User: The target is a PsbP C-terminal domain-containing protein from a Candidatus Bathyarchaeota archaeon, possibly a single domain of it: MFETLKIHGIEIKYPEEWVIHPIIKLERLRGELGFSLNKQDATPKLILSWKPLDQSKRKYGSAEEQAEATIKIMQKDGSLKSLEVVTHEKIEINGHNAVLYNIKVTLYKPALIMIKPKFIVKTVKFAMLFCEESDRSITIYSETEESDEKKDLFKEILSSLICHQPKTLNI

The starting nanobody is: EVQLVESGGGLVQAGGSLRLSCVASGISLSLGGLAWYRQPPGNERDWVATINFIQIDYADSVKGRFTVSRDNAKNTLYLQMNSLEPEDTATYYCWDAYRKIWGQGTLVTVSS

This is the structural model for those sequences.
């Protein structure tokens, strides 16, 4: 079953067993939340992040440009052994143009003791959109193991996103 | 058993640079939910920067001067601080929001 997060005019549904972790102070124009599977597993399942739109627009003409730049920055990260863009697509979320990436990353494990294997492979999905109505750039990101959800849980959660309140609600 | 340990603090003149490290032991660093905070003398902890797998974000007061990075093989989060000002004087902490763990802190003093 799903619960609904409502904060500063942003809404998103998430599985009821997930736990929410504020990462920074949650303000109208800037915030970051992590969602973990349950109380016993703090590993993040999804991160929802928002920041002032003008901050993004100073560098990028679109959410797609921001996502492409993000991929390039990640590819230069010394912590990654490799990054493969499996798919990327333009989608619509709550009436906004958005971009969705599905990537496969290989990470170095810490070399604690002779531990095998030396690498972790993860599937990462992320979406980015610019919301002019709320003056926010919004990012949603999830990381999963190889055998992630048989049904596309990330897309189901993503499709529930409301990035600003409709004007017809007068709230 | 699980610890975050900061290091690299010290005394530096205004305009100088320092690199702080936050080493995790007993666990692997989270890919998300990691942050740097600082506590100026006599004040509350202020947010400095957040890093997750996709993005890094900075407080306005440090943007352009501070850079966060990580090295998963060394289980370490870094804060590179350039163009330091006396207002940057604080104890710096790394924070794992998912595990609710603070490091012990490392003092940075910026003299004029």
């Amino acid at each position: 079953m799903f619960e609904t997060l409502k904060i500063h005019g942003i809404e998103i549904k998430y599985p009821e067993e997930w736990v929410i972790h504020p990462i920074i102070k949650l303000e109208r124009l800037r915030g970051e939340l992590g969602f973990s599977l349950n109380k016993q597993d703090a590993t993040p399942k999804l991160i929802l992040s928002w920041k002032p739109l003008d901050q993004s627009k100073r560098k990028y003409g679109s959410a797609e440009e921001q996502a492409e730049a993000t991929i390039k920055i990640m590819q230069k990260d010394g912590s990654l052994k490799s990054l493969e863009v499996v798919t990327h697509e333009k989608i619509e979320i709550n009436g906004h143009n958005a971009v969705l990436y599905n990537i496969k990353v290989t990470l170095y494990k810490p070399a604690l003791i002779m531990i095998k294997p030396k690498f972790i492979v993860k599937t990462v999905k992320f979406a980015m959109l610019f919301c002019e109505e709320s003056d926010r750039s919004i990012t949603i990101y999830s990381e999963t193991e190889e055998s992630d959800e048989k049904k596309d849980l990330f897309k189901e959660i993503l499709s529930s996103l409301i990035c600003h309140q409709p004007k017809t609600l007068n709230i | 058993e699980v610890q975050l340990v900061e290091s690299g603090g010290g005394l530096v003149q205004a305009g100088g640079s320092l690199r702080l490290s936050c080493v995790a032991s007993g666990i692997s660093l989270s890919l998300g939910g990691l942050a740097w905070y600082r506590q100026p003398p006599g004040n509350e902890r202020d947010w400095v920067a957040t890093i997750n797998f996709i993005q890094i974000d900075y407080a306005d007061s440090v943007k352009g001067r501070f850079t966060v990075s990580r090295d998963n093989a060394k289980n370490t989060l870094y804060l590179q601080m350039n163009s330091l000002e006396p207002e940057d004087t604080a104890t710096y902490y790394c924070w794992d929001a998912y595990r609710k763990i603070w490091g012990q802190g490392t003092l940075v003093t910026v003299s004029s």

How does it sit?

Advisor: All structures and outcomes here are computed, not measured. With each chain numbered sequentially, the binder's CDR2 puts Phe53 and Ile54 against a hydrophobic patch around target Met74 and Tyr141, while CDR3 lays Tyr98 between target His21 and Pro44. The binder's Tyr37 hydrogen-bonds to the backbone of target Ile23, and its Trp47, Asp57 and Asp60 meet target Arg30.

User: What does S28T/L31T do in CDR1?

Advisor: This mutant ranks better and becomes the working design. Binder Thr28 rests on target Pro110, which serine only grazed. Thr31 trades leucine's packing against target Leu107, Lys122 and Glu143 for a hydrogen bond to Glu143, and the backbone of binder Phe53 gains one to target Tyr141. A hydroxyl plausibly suits the carboxylate, but neither swap can be credited alone.

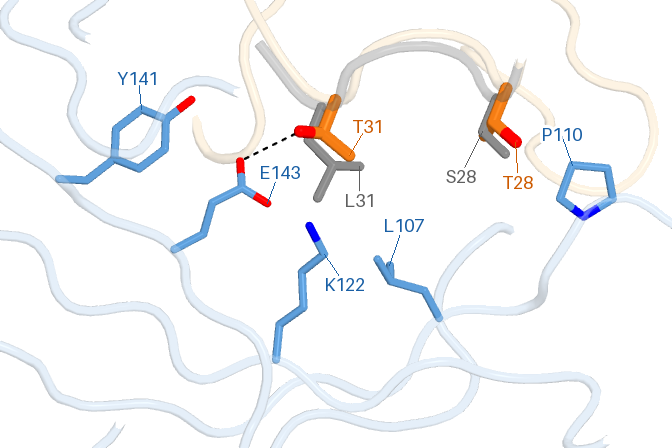
S28T/L31T, with old side chains gray, new ones orange, and target residues including Pro110 and Glu143 blue. Throughout, dashed lines are the polar contacts of just the one model drawn; the discussion ignores those that don't recur across predictions.

User: And G33L, in the same loop?

Advisor: It ranks far worse, so glycine stays. Leucine presses against target Ile23, but the binder loses hydrogen bonds from Phe53 to target Tyr141 and from its own Gln55 to target Thr139. The added bulk may unseat CDR2.

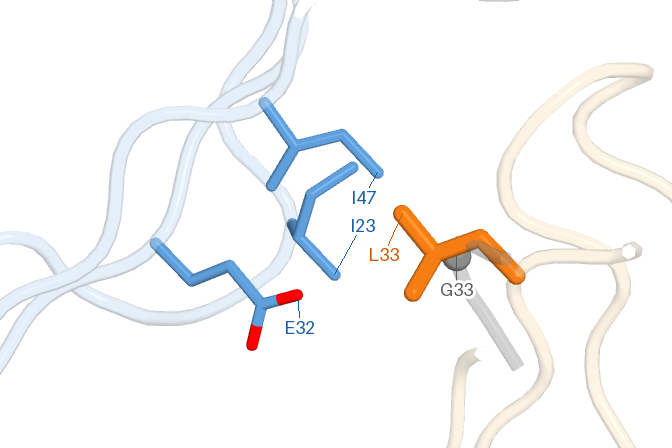
G33L beside target Ile23, Glu32 and Ile47.

User: How does Y98W fare in CDR3?

Advisor: The ranking hardly moves, and the swap is not kept. Tryptophan reaches target Phe35, Ser36 and Ala42 while letting go of Ile23. The site seems to accept a larger ring without rewarding it.

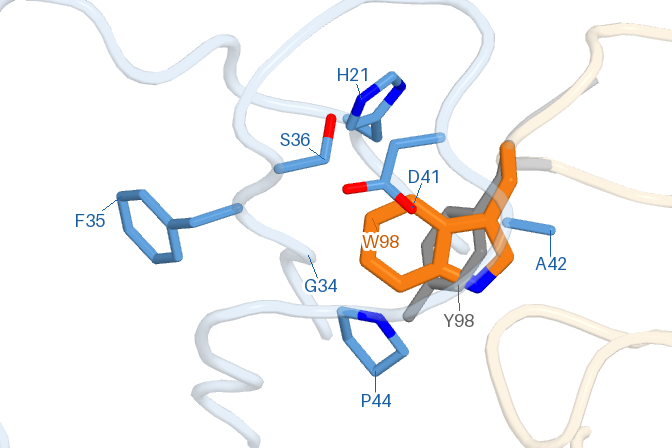
Y98W among target His21, Phe35, Ser36 and Pro44.

User: What about G32L in CDR1?

Advisor: It ranks about the same, leaving the working design unchanged. Glycine only brushed target Tyr141, whereas leucine lies against Pro44, Ile47, Tyr141 and Glu143. Binder Phe53, however, loses its packing and backbone bond with that tyrosine, so gains and losses may cancel.

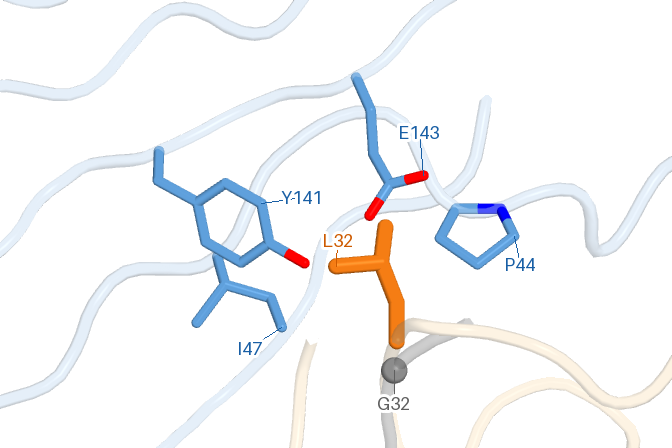
G32L with target Pro44, Ile47, Tyr141 and Glu143.

User: What happens with T31I?

Advisor: It is predicted to destabilize the complex, so Thr31 stays. Isoleucine touches target Lys122 and Glu143 but cannot hydrogen-bond to the carboxylate. Both side chains are beta-branched, which points to threonine's hydroxyl as the useful feature.

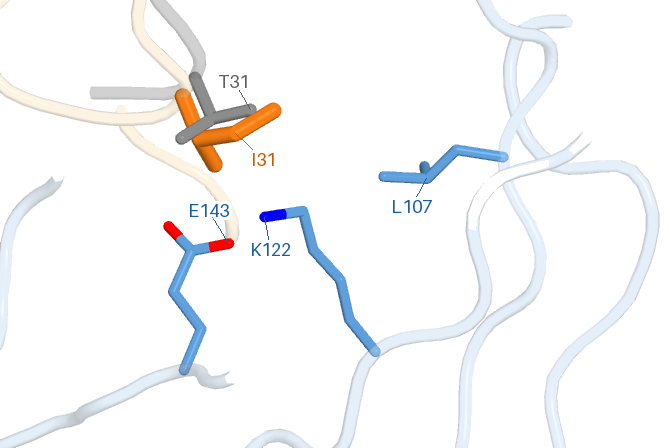
T31I near target Leu107, Lys122 and Glu143.

User: And F53L in CDR2?

Advisor: This swap is predicted to stabilize the complex and is carried forward. Leucine gives up target Leu80, Val105 and Val124, but retains Leu107 and Tyr141, including the backbone bond. Binder Asn52 also gains contact with target Ile47. A smaller side chain may let the loop settle more comfortably, though the contacts alone do not explain the gain.

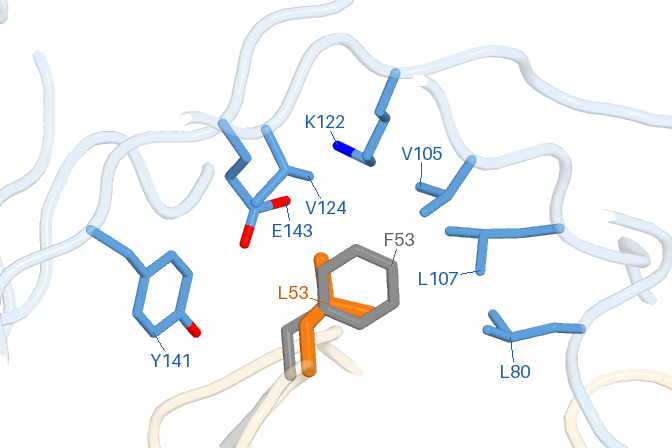
F53L among target Leu80, Val105, Leu107, Val124 and Tyr141.

User: What does I54F/Q55M do next door?

Advisor: The mutant ranks far worse and is dropped. Binder Phe54 adds target Thr70 and Val124 to isoleucine's contacts, but Met55 loses glutamine's hydrogen bonds to target Ser49 and Thr139. Binder Leu53 also comes off target Tyr141. Crowding, lost polar bonds or both could be responsible.

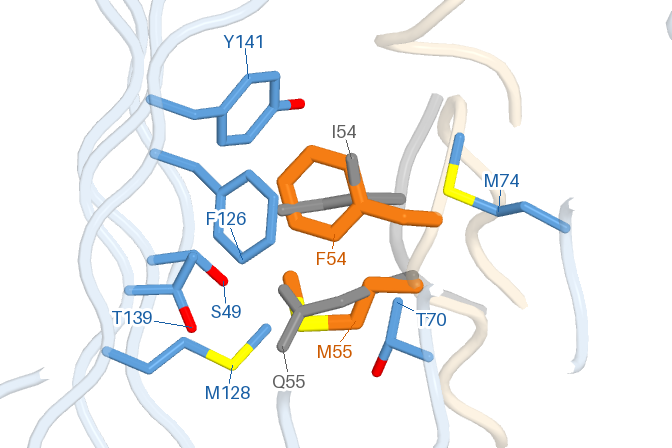
I54F/Q55M with target Ser49, Met74, Phe126, Thr139 and Tyr141.

User: How about A97T in CDR3?

Advisor: It ranks worse, and alanine remains. Either residue sits against target Ile23, but with threonine, binder Thr50 and Leu53 lose their hydrogen bonds to target Glu32 and Tyr141, respectively. A branched side chain here may disturb the fit farther away.

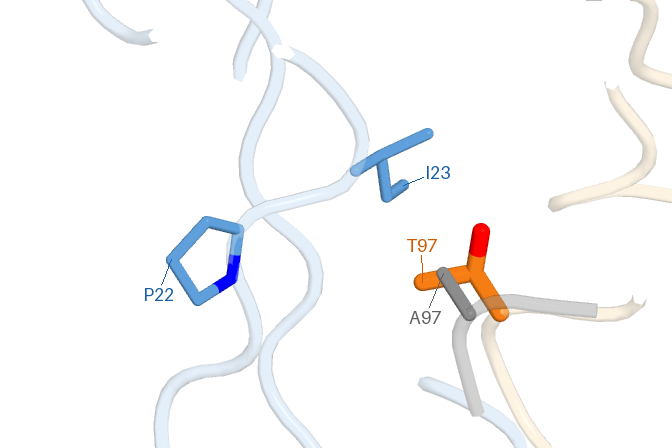
A97T beside target Pro22 and Ile23.

User: And Y98F?

Advisor: Phenylalanine ranks better and joins the working design. It forfeits tyrosine's hydrogen bond to the backbone of target Phe35, yet keeps the ring's other contacts and adds target Thr43 and Ile47. Binder Gln55 also meets target Met128. Without a hydroxyl to place, the ring may be freer to fit snugly.

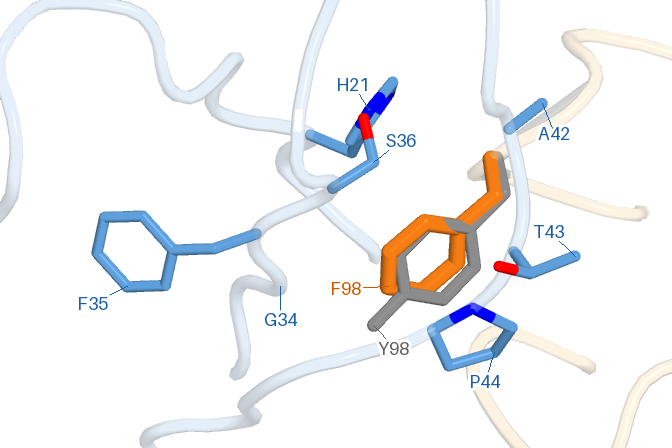
Y98F among target His21, Phe35, Thr43 and Pro44.

User: What does A97G do?

Advisor: The prediction is essentially unchanged, so alanine stays. Glycine loosens the contact with target Ile23, but binder Trp95 bonds to that residue's backbone, and the backbone of binder Phe98 bonds to target His21. These neighbours may make up for the missing methyl.

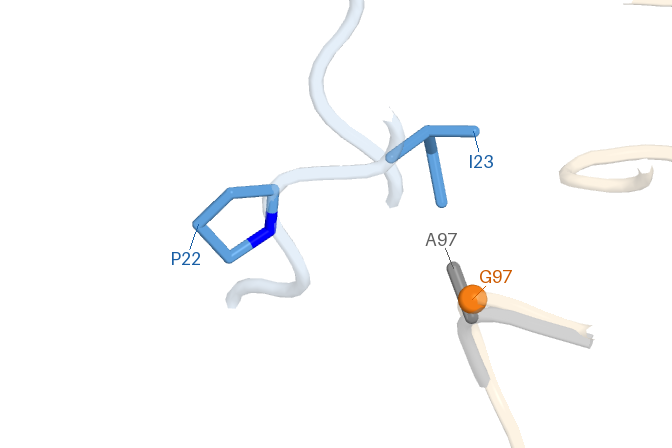
A97G next to target Pro22 and Ile23.

User: What about N52S/Q55N in CDR2?

Advisor: It ranks about level and is not adopted. Binder Ser52 hydrogen-bonds to target Tyr141, where asparagine bonded to Glu32, and the shorter Asn55 loses its hold on target Met128 and Thr139. Binder Leu53 loses its backbone bond to Tyr141, for which serine's new bond may compensate.

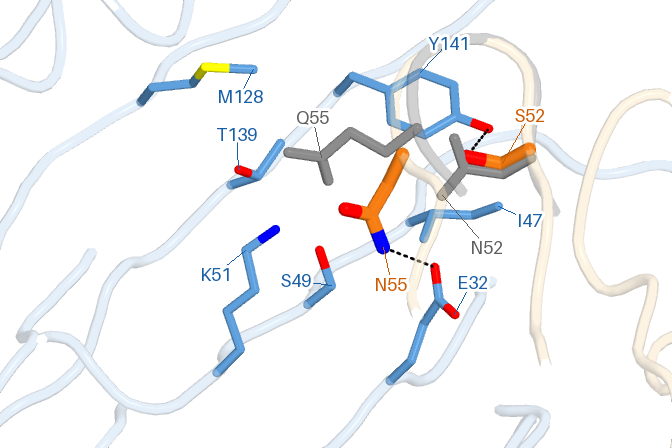
N52S/Q55N with target Glu32, Met128, Thr139 and Tyr141.

User: And I54V?

Advisor: It makes no clear difference, and isoleucine is retained. Valine no longer reaches target Met74 but still meets Phe126 and Tyr141, suggesting that the methionine contact is dispensable.

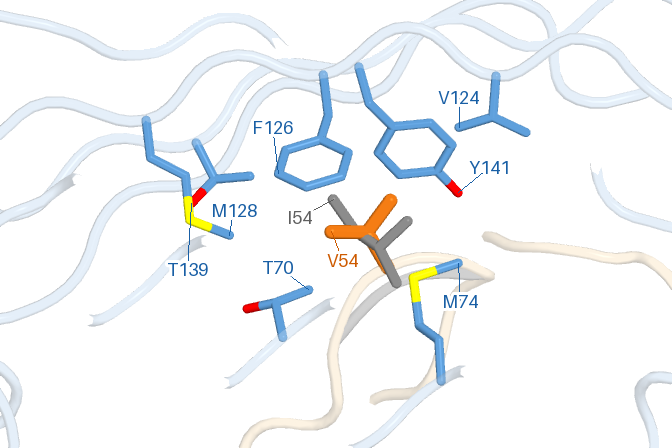
I54V facing target Met74, Phe126 and Tyr141.

User: How does G33F fare?

Advisor: It is predicted to destabilize the complex and is set aside. The ring lies on target Ile47, which glycine only skimmed, but binder Asn52 and Leu53 lose their bonds to target Glu32 and Tyr141. As with leucine, filling this space seems to disturb CDR2.

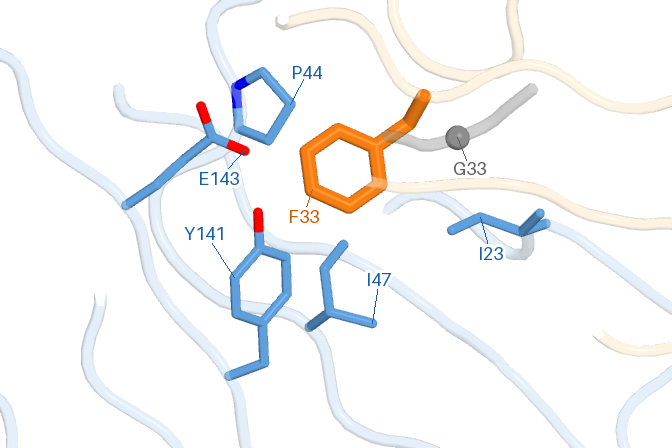
G33F near target Ile23, Ile47 and Tyr141.

User: What happens with R99K/K100N in CDR3?

Advisor: The mutant ranks about the same, and neither swap is kept. Binder residue 99 stays at the fringe of target Ala42, while Asn100 loses lysine's hydrogen bond to target His21. That bond appears to matter little, at least in this pairing.

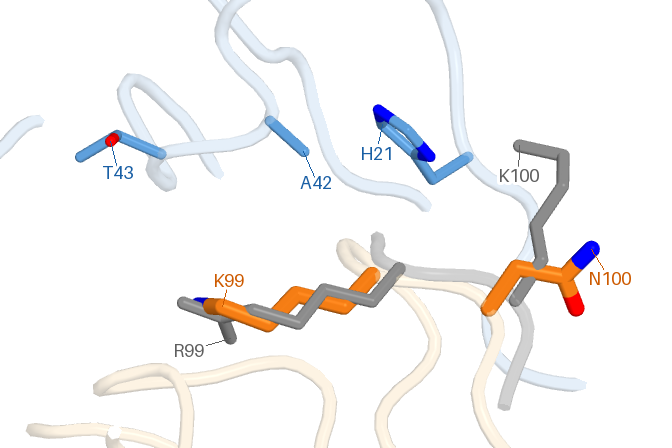
R99K/K100N beside target His21, Ala42 and Thr43.

User: And W95F, in that loop too?

Advisor: The predicted effect is neutral, so tryptophan stays. Both rings make only glancing contact with target Ile23, which may explain the tolerance. Binder Asp57 switches its salt bridge from target Arg30 to Lys51 without evident net cost.

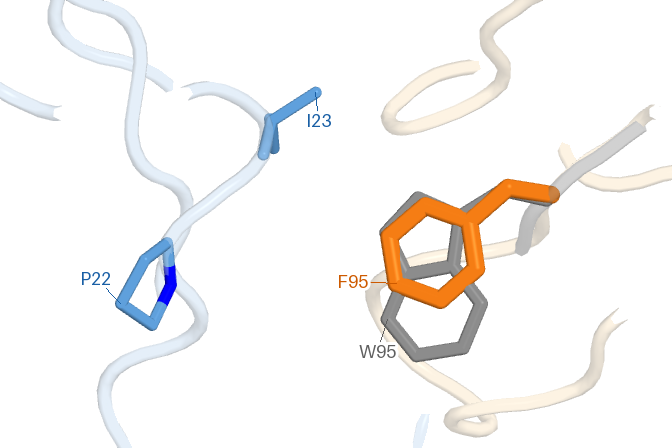
W95F near target Pro22 and Ile23.

User: What does L53K/Q55G do?

Advisor: It is predicted to destabilize the complex greatly and is discarded. Binder Lys53 forms salt bridges with target Asp77 and Glu143, but loses target Leu107 and the backbone bond to Tyr141. Gly55 gives up glutamine's contacts with target Met128 and Thr139. The new charge pairs apparently cannot repay these losses, though the two swaps' effects cannot be separated.

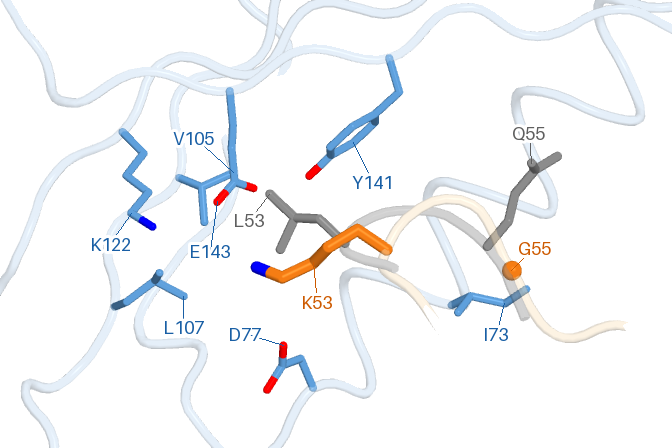
L53K/Q55G with target Asp77, Leu107, Tyr141 and Glu143.

User: How about G33D?

Advisor: Aspartate ranks worse, leaving glycine in place. It hydrogen-bonds to target His21 and contacts Ile23 and Pro44, but brings its negative charge near target Glu32. Repulsion may contribute, yet leucine, phenylalanine and aspartate all cost binder residue 53 its backbone bond, so lack of room is the likelier shared cause.

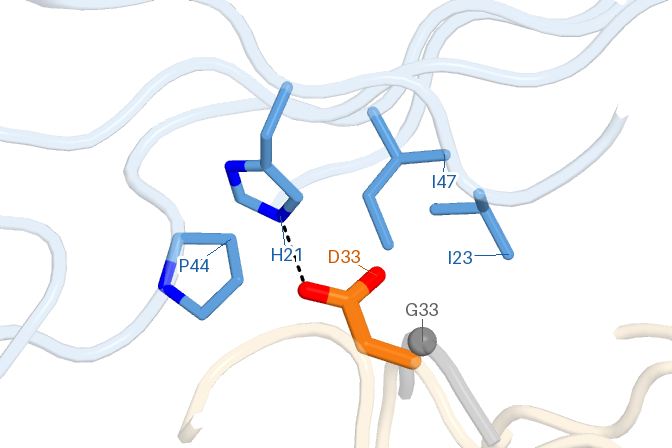
G33D among target His21, Ile23, Pro44 and Ile47.

User: And I54T/A97L?

Advisor: This mutant ranks far worse and is not carried forward. Binder Thr54 loses target Met74 and puts a hydroxyl in a hydrophobic patch, while Leu97 extends from target Ile23 to His21. The pose shifts, and binder Leu53 loses target Leu107, Glu143 and its bond to Tyr141. Since valine lost Met74 harmlessly, polarity at 54 or bulk at 97 is more suspect.

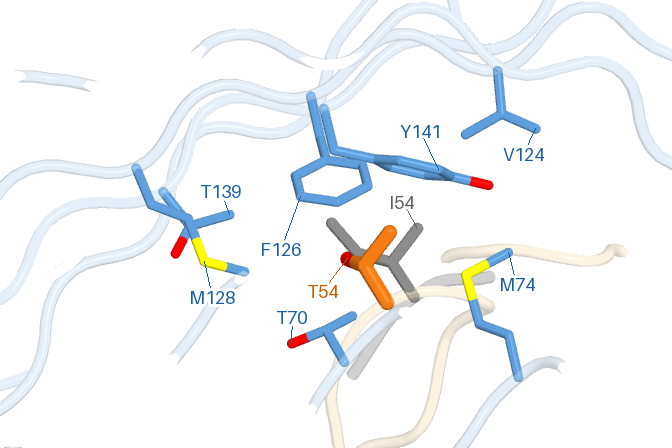
I54T facing target Met74, Phe126 and Tyr141.

User: Which design is best overall?

Advisor: The one carrying S28T/L31T/F53L/Y98F, which ranks far better than the start and has a confidently predicted interface: EVQLVESGGGLVQAGGSLRLSCVASGITLSTGGLAWYRQPPGNERDWVATINLIQIDYADSVKGRFTVSRDNAKNTLYLQMNSLEPEDTATYYCWDAFRKIWGQGTLVTVSS

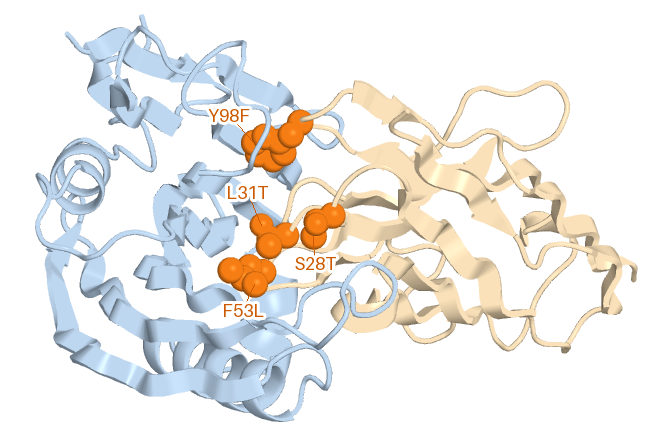
The whole final complex, with the target pale blue, the binder pale orange, and side chains that differ from the start as orange spheres.

User: What does this target want from a binder?

Advisor: In CDR1, the predictions favor a hydroxyl at binder position 31 for target Glu143, with Thr28 beside target Pro110 and glycine at 33. In CDR2, they favor leucine at 53 against target Leu107 and Tyr141, isoleucine or valine at 54 against target Phe126, and polar side chains at 52 and 55. In CDR3, they favor alanine or glycine at 97 and phenylalanine at 98, between target His21 and Pro44. The binder's Tyr37, Trp47, Asp57 and Asp60 still engage target Ile23, Ile24 and Arg30, though no swap tests them.

They disfavor larger residues at binder positions 33 and 97, isoleucine at 31, and paired CDR2 swaps that remove the amide at 55 while adding bulk or charge nearby. Most mutants that rank worse lose the backbone bond from binder residue 53 to target Tyr141. Some neutral ones lose it too, so its loss is only a warning sign that a new contact may be coming at the expense of CDR2's fit.